# A nanobody against a bacterial molybdopterin synthase sulfur carrier subunit

The surface covered by the binder runs from a helical patch bearing leucine and arginine side chains, across the hydrophobic ends of two strands, to the C-terminal tail. It belongs to the sulfur carrier subunit of a bacterial molybdopterin synthase. All structures and outcomes described here come from prediction, and none from experiment.

Target sequence: MPIVVRVPTPLRRLTNGQGEISVDVEGPISLSELIERLEGMFPGVKERLLDENGEIRRFVNLYVNDEDVRFLQGVQTQLKPGDVLSIVPAIAGGL

Starting nanobody (VHH): EVQLVESGGGLVQAGGSLRLSCVASGIDISDDLLAWYRQPPGNERDWVATILGGGTEYADSVKGRFTVSRDNAKNTLYLQMNSLEPEDTATYYCWDFVEMIWGQGTLVTVSS

Structure prediction before any mutation:
């Protein structure tokens, strides 16, 4: 089973209009590696999710199976086949 | 070429009002996450307000006084600023999340 990536409307210009992206993986991968694969498929995506230090941008929340990765292992959070990554723009301007 | 251009800044007395505009060209902003930030003199840029679709959010310091809106027909983002305080003095910037671009800013000075 692939990892399914849910793309919010504002980012769909970068994903060829797609709201869901399937990423085939053979086993567990980190969120940072998944983002690298997304960047390879759709140039520009990584820059909207991570800053130059590899930290998740404050304007974006990332959920793995509906759990905010900031409460998991951040970009080191492991995903496996069948997991869902949801990319959600943060409307509220927290730090 | 994609551009954001802010206008409407100026000098205003405390308690006054201003409306800022941010006109976009080269992109359609209708579905974009758009934000206003401000940079007080000698300080970093601070988030002010965000709009996405019908949803809006505000920094606590401006909640109830500022209103963000957009006119899709004019491809323009607005910030209505009421009950202005000297602490609101800053250069105000609009920002588009997907394009990762800023406008050049418009200066608001609130005198006491």
């Amino acid at each position: 089973m692939p990892i399914v990536v849910r793309v919010p409307t504002p980012l769909r210009r970068l994903t060829n209009g797609q709201g869901e992206i399937s990423v085939d993986v053979e086993g567990p991968i980190s969120l940072s590696e998944l983002i690298e694969r997304l960047e390879g498929m759709f140039p520009g995506v990584k820059e909207r999710l991570l800053d130059e230090n590899g930290e998740i941008r404050r304007f974006v929340n990332l959920y793995v199976n509906d759990e905010d990765v900031r409460f998991l292992q951040g970009v080191q959070t492991q995903l496996k086949p069948g997991d869902v990554l949801s990319i959600v723009p943060a409307i509220a301007g927290g730090l | 070429e994609v551009q954001l251009v802010e206008s409407g800044g100026g000098l205003v007395q405390a308690g006054g009002s201003l409306r800022l505009s941010c006109v976009a060209s080269g992109i359609d902003i209708s579905d974009d996450l758009l934000a206003w930030y401000r940079q007080p003199p000698g300080n970093e840029r601070d988030w002010v307000a965000t709009i996405l679709g019908g949803g809006t959010e505000y920094a606590d310091s401006v909640k109830g006084r500022f209103t963000v809106s957009r006119d899709n027909a004019k491809n323009t983002l607005y910030l209505q600023m009421n009950s202005l305080e000297p602490e609101d003095t800053a250069t105000y910037y609009c920002w588009d999340f997907v394009e990762m671009i800023w406008g050049q800013g418009t200066l608001v000075t609130v005198s006491s």

Numbering is sequential along each chain and follows no antibody scheme. Mutations are always in the binder. Each step is built on, and compared with, the reference, meaning the best design so far.

## The CDR loops around target Arg13

Step 1, p.Thr50Pro/p.Val98Asp, is strongly disfavored by the calculation. In the reference, binder Thr50 hydrogen-bonds to the backbone of target Ile91, and binder Val98 rests against target Pro10, Leu11 and Arg13. The variant has no reliable pose. Proline cannot supply that side-chain hydrogen bond, and aspartate brings charge to a partly hydrophobic site, so either may be responsible.

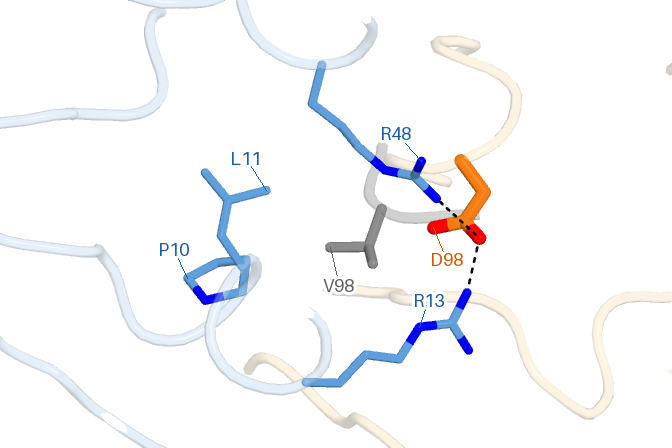
The p.Val98Asp site with target Pro10, Leu11, Arg13 and Arg48; in close-ups the old side chain is gray, the new one orange and target residues blue. The close-ups each come from a single predicted structure, whose polar contacts are dashed; the text goes by what most predictions agree on, which may be fewer bonds.

Step 2, p.Asp32Gln/p.Trp95Leu, is inferior by the score. Glutamine cannot keep the salt bridge from CDR1 Asp32 to target Arg13, and leucine offers target Phe59 less surface than CDR3 Trp95 does. The binder's placement becomes uncertain, and the two effects cannot be separated.

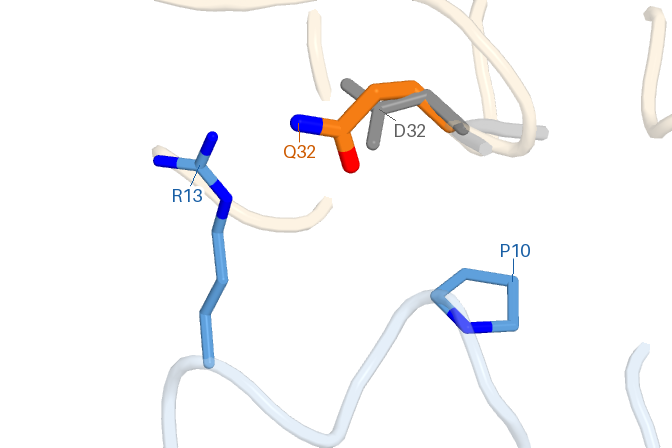
The p.Asp32Gln mutation beside target Pro10 and Arg13.

In step 3, p.Val98Phe is predicted to boost binding greatly. The CDR3 ring lies against target Arg13, Leu14 and Arg48, while the backbone hydrogen bond to Arg48 persists. It probably suits the site because it can cover both leucine and the long arginine side chains. Binder Phe97 also exchanges target Phe59 for Pro10 and Pro89. This variant becomes the reference.

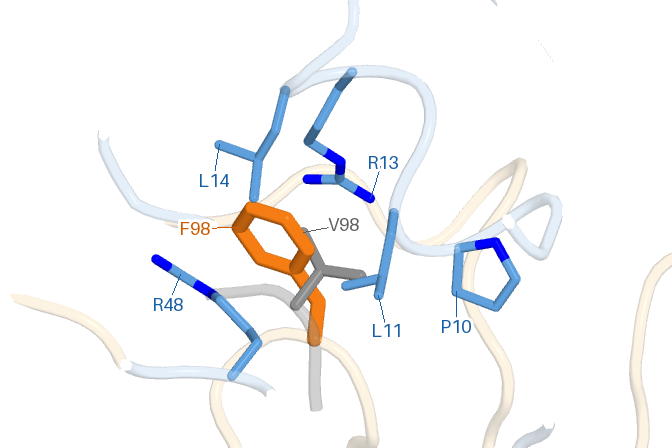
The p.Val98Phe mutation among target Pro10, Leu11, Arg13, Leu14 and Arg48.

## CDR1 and the CDR3 tip

Step 4, p.Asp31Ser/p.Asp32Tyr, is far inferior by the score and yields no dependable pose. The two aspartates now only graze target Thr9, Pro10 and Arg13, so direct contacts explain little. Losing negative charge near that arginine may matter.

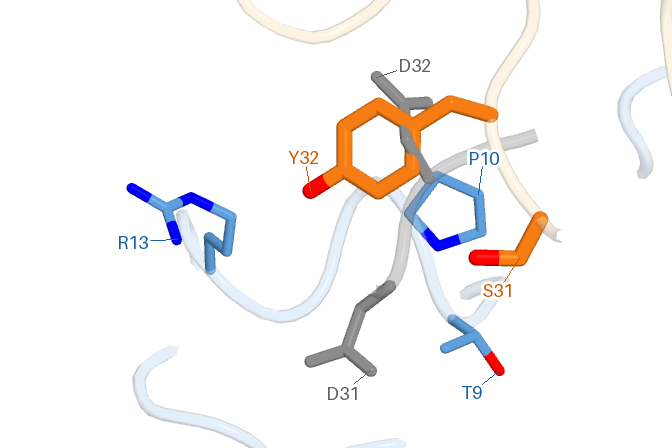
The p.Asp31Ser/p.Asp32Tyr pair near target Thr9, Pro10 and Arg13.

The calculation heavily disfavors step 5, p.Phe98Leu/p.Glu99Lys. The binder gives up its ring at 98, and the glutamate that forms a salt bridge with target Arg48 becomes a lysine that could repel it. No trustworthy complex emerges.

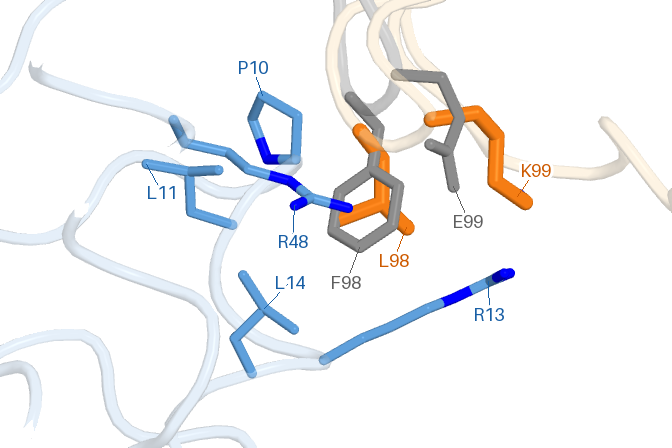
The p.Phe98Leu/p.Glu99Lys pair with target Pro10, Leu11, Arg13, Leu14 and Arg48.

Step 6, p.Asp32Met/p.Leu33Ile, is predicted to diminish binding sharply. CDR1 Leu33 sits against target Pro10, Pro89 and Ile91, whereas Asp32 is peripheral. With the variant's pose unresolved, a poor fit for the beta-branched isoleucine and the loss of charge are both plausible causes.

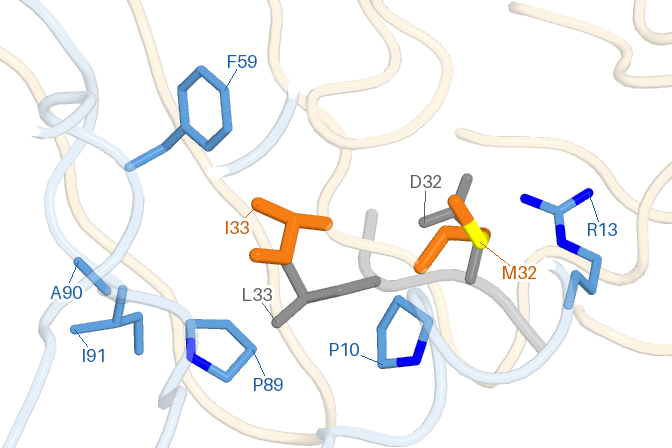
The p.Asp32Met/p.Leu33Ile pair near target Pro10, Arg13, Phe59, Pro89 and Ile91.

Step 7 makes p.Phe98Leu alone, which is far inferior by the score. Leucine touches target Leu11, Arg13 and Leu14 and keeps the backbone hydrogen bond, but no longer packs against Arg48. Binder Phe97 also loses target Pro89. Hydrophobicity alone seems insufficient at 98, and this mutation could account for much of step 5.

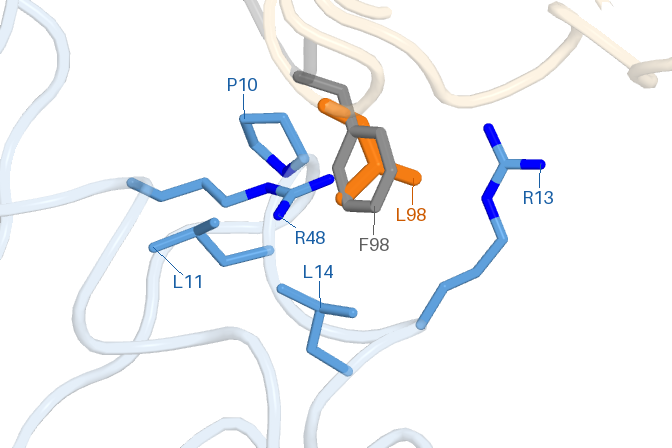
The p.Phe98Leu mutation among target Pro10, Leu11, Arg13, Leu14 and Arg48.

Step 8, p.Leu33Ile/p.Phe98Lys, is strongly disfavored by the calculation, with no credible placement. Lysine would put a positive charge where the ring meets target Arg13 and Arg48. Isoleucine may also disturb the binder's fit against target Pro89 and Ile91.

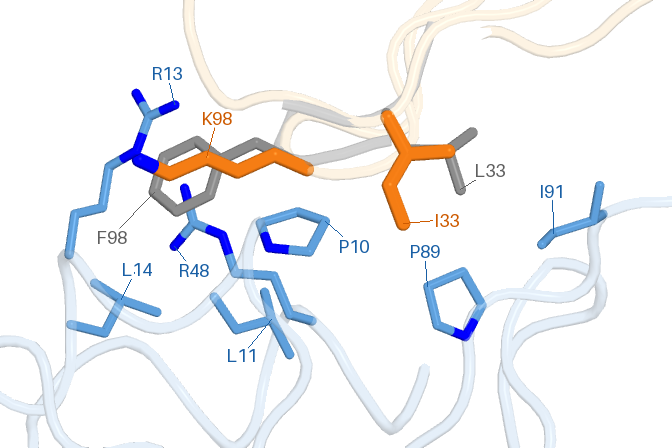
The p.Leu33Ile/p.Phe98Lys variant laid onto the earlier pose, with target Pro10, Arg13, Arg48, Pro89 and Ile91.

## CDR2 and CDR3 around target Phe59

In step 9, p.Trp95Met is predicted to diminish binding. Tryptophan leans on target Phe59, but methionine holds no steady contact and the pose shifts. Binder Leu33 leaves target Pro89 and gains Phe59, while framework Tyr37 and Trp47 lose target Phe59 and Ile91, respectively. The bulky indole may help set the binder's orientation, which also fits step 2.

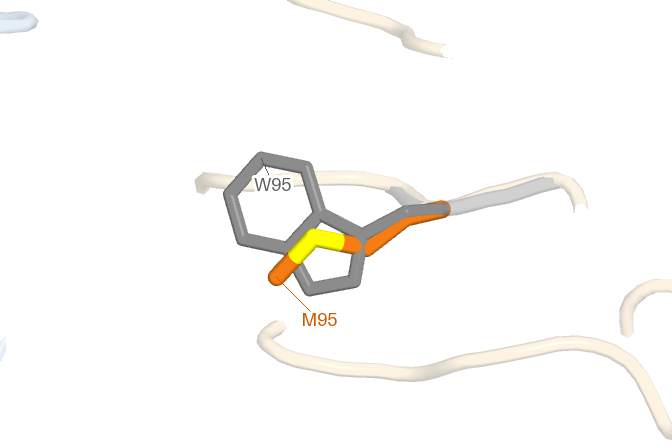
The p.Trp95Met site, with the old binder laid onto the new pose and no target residue near enough to draw.

Step 10, p.Leu52Ile/p.Phe97Met, is much inferior by the score. CDR2 Ile52 adds target Pro89 and Ile91 to leucine's contact with Pro10. Binder Met97 keeps target Pro10, Leu11 and Pro89 but trades Val60 for Phe59, and binder Phe98 stops packing against target Arg48. That last loss echoes step 7 and may outweigh the added contacts, though neither mutation is isolated.

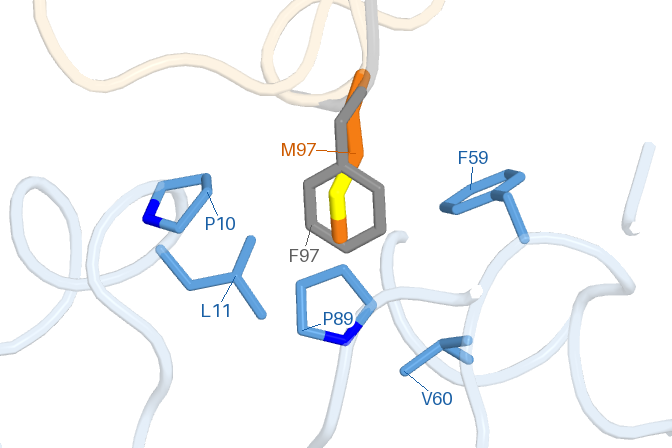
The p.Phe97Met mutation with target Pro10, Leu11, Phe59, Val60 and Pro89.

A large drop in binding is predicted for step 11, p.Phe98Met, which lacks a well-defined pose. A flexible nonpolar chain apparently cannot replace the flat ring against target Arg13, Leu14 and Arg48.

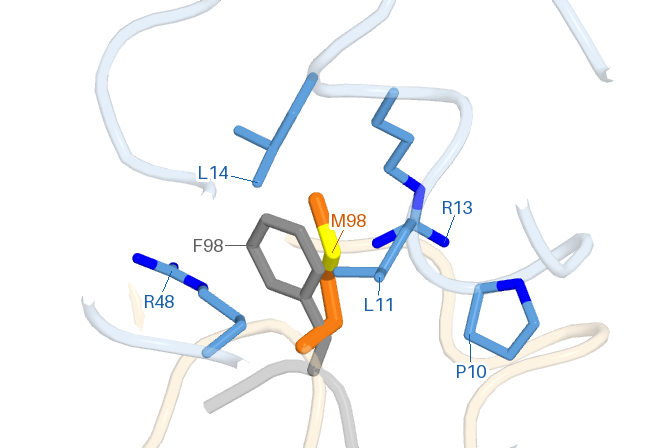
The p.Phe98Met mutation among target Pro10, Leu11, Arg13, Leu14 and Arg48.

Step 12, p.Thr56Ala/p.Met100Gln, is favored by the calculation. CDR2 position 56 has no steady target contact before or after. In CDR3, Met100 packs against target Arg48 and Arg57, whereas glutamine only brushes them and Val60. Binder Leu52 moves from target Pro10 to Thr9. A polar residue may suit this charged rim, but the contacts do not clearly explain the gain. Both mutations pass into the reference.

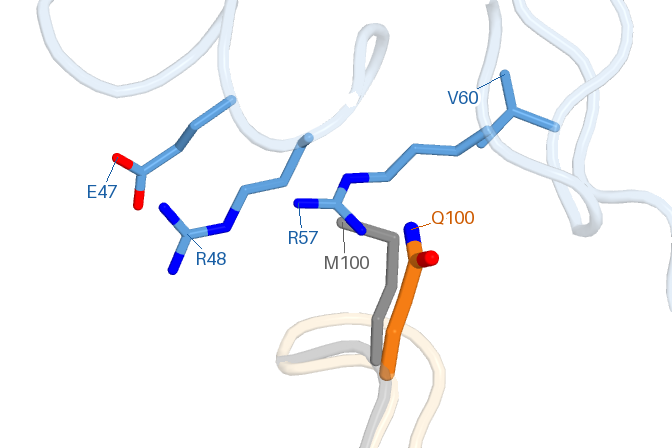
The p.Met100Gln mutation near target Glu47, Arg48, Arg57 and Val60.

## The patch around target Pro10 and Leu11

Step 13, p.Leu33Phe/p.Phe98Asp, is far inferior by the score and cannot be placed with confidence. A ring at 33 may crowd target Pro10, Pro89 and Ile91. Aspartate at 98 could attract the arginines but cannot supply nonpolar cover for target Leu11 and Leu14.

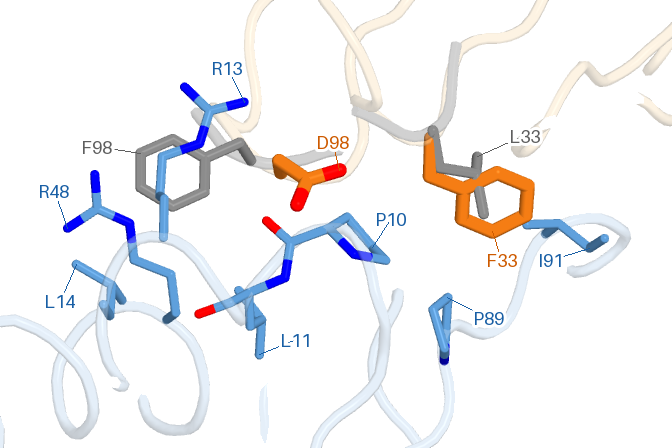
The p.Leu33Phe/p.Phe98Asp variant laid onto the earlier pose, with target Pro10, Leu11, Arg13, Leu14, Arg48, Pro89 and Ile91.

In step 14, p.Phe97Gly is predicted to diminish binding severely, and no clear pose remains. It removes the side chain spanning target Pro10, Leu11, Val60 and Pro89. Glycine probably leaves this hydrophobic patch unfilled and may loosen CDR3.

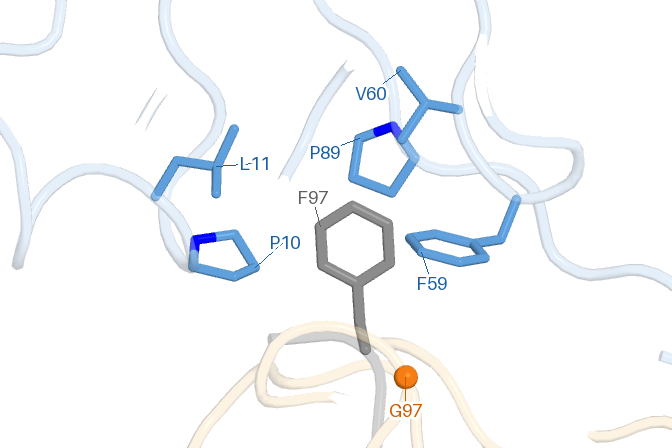
The p.Phe97Gly mutation with target Pro10, Leu11, Phe59, Val60 and Pro89.

Step 15, p.Asp31Tyr/p.Phe97Asn, is heavily disfavored by the calculation, with an uncertain pose. Binder Asp31 only skims target Thr9, Pro10 and Arg13. Given step 14, a small polar residue in place of Phe97 is the likelier cause, although tyrosine may contribute.

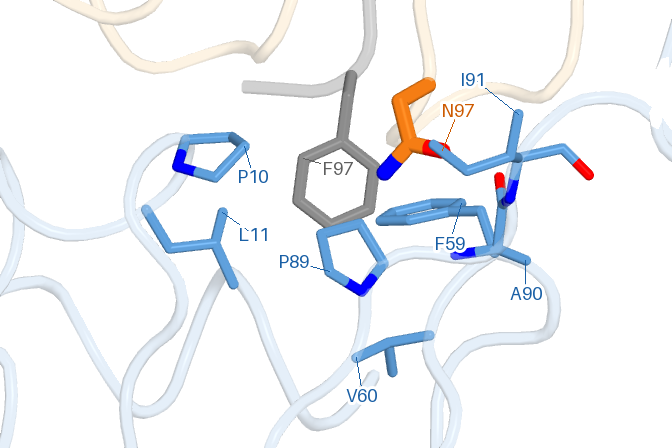
The p.Phe97Asn mutation near target Pro10, Leu11, Phe59, Val60, Pro89 and Ile91.

By the score, step 16, p.Asp32Ser/p.Phe98Asn, is greatly inferior. Binder Asp32 makes only glancing contact with target Pro10 and Arg13, while Phe98 covers target Leu11, Arg13, Leu14 and Arg48. The variant has no reliable placement, consistent with a need for the ring, though serine's share is unknown.

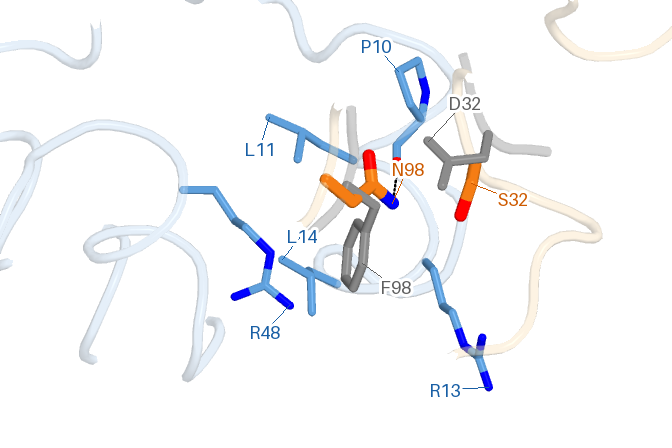
The p.Asp32Ser/p.Phe98Asn pair with target Pro10, Leu11, Arg13, Leu14 and Arg48.

## The target's C-terminal tail and the Arg48 rim

Step 17, p.Thr50Ala/p.Gly54Asp, is predicted to boost binding. CDR2 Thr50 rests on target Ile91, whereas alanine meets target Leu95, and binder Trp47 regains its contact with Ile91. The smaller side chain may give the tail room to settle. Position 54 has no steady target contact in either design, but an indirect contribution cannot be excluded. The reference takes on both mutations.

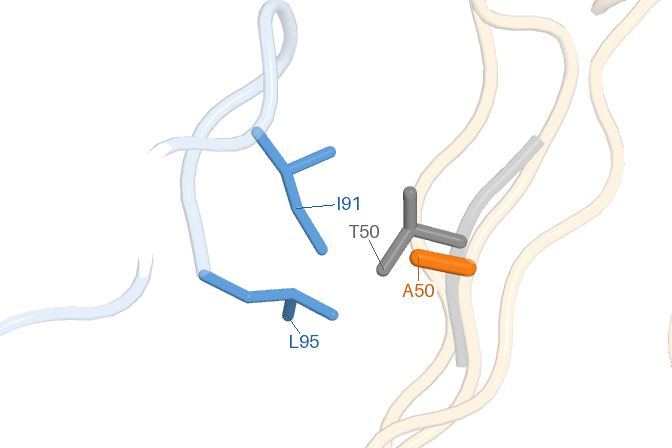
The p.Thr50Ala mutation beside target Ile91 and Leu95.

Step 18, p.Leu33Trp/p.Gln100Phe, is strongly disfavored by the calculation and gives no dependable complex. Tryptophan may be too large for the space that binder Leu33 fills among target Pro10, Pro89, Ile91 and Leu95. Phenylalanine also lacks the amide of binder Gln100, which in this reference hydrogen-bonds to the backbone of target Arg48 and lies against Arg57.

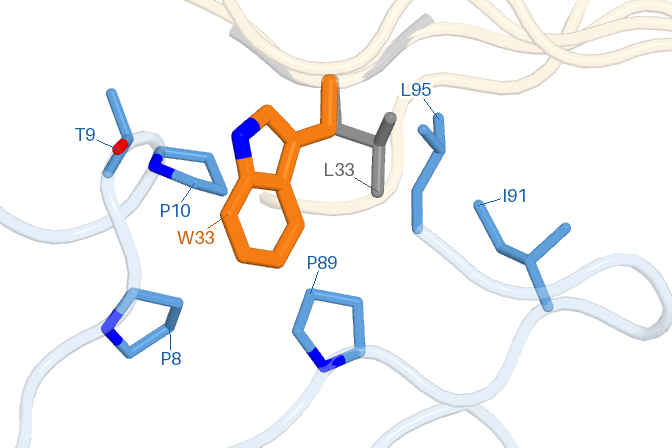
The p.Leu33Trp variant laid onto the earlier pose, with target Thr9, Pro10, Pro89, Ile91 and Leu95.

## The interface as a whole

The best design is that of step 17, carrying p.Thr50Ala/p.Gly54Asp/p.Thr56Ala/p.Val98Phe/p.Met100Gln. It is far superior to the start by the score, and its interface is predicted with confidence.

Final nanobody: EVQLVESGGGLVQAGGSLRLSCVASGIDISDDLLAWYRQPPGNERDWVAAILGDGAEYADSVKGRFTVSRDNAKNTLYLQMNSLEPEDTATYYCWDFFEQIWGQGTLVTVSS

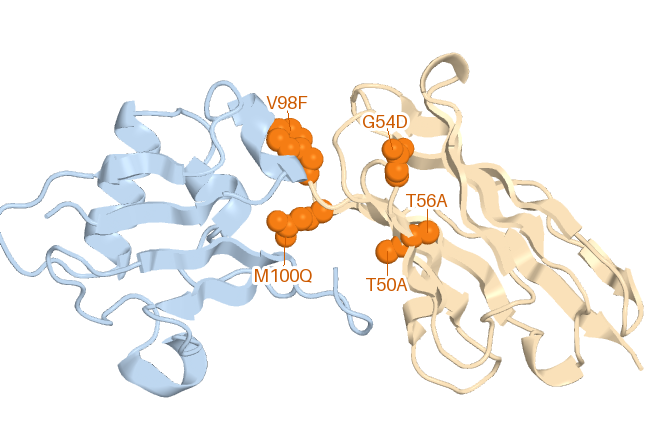
The final complex, with the target pale blue, the binder pale orange and side chains that differ from the start shown as orange spheres.

The predictions favor large aromatic side chains in CDR3. Phe98 covers target Leu11, Arg13, Leu14 and Arg48, Phe97 fills the patch formed by target Pro10, Leu11, Val60 and Pro89, and Trp95 meets target Phe59 and Ile91. Single mutations support all three choices.

Around this core, the favored design places binder Leu33, Trp47 and a small Ala50 against the target's tail. Its polar residues face the arginines: binder Glu99 and Gln100 engage target Arg48, and binder Asp28 makes a backbone hydrogen bond with target Arg13. The preferences at 33, 50, 99 and 100 rest only on paired mutations, and Asp28 and Trp47 are untested.

The calculations argue most clearly against shrinking the CDR3 aromatics or replacing them with flexible, polar or charged side chains. More tentatively, they advise against reshaping Leu33, removing the CDR1 aspartates at 31 and 32, or placing positive charge beside the target's arginines.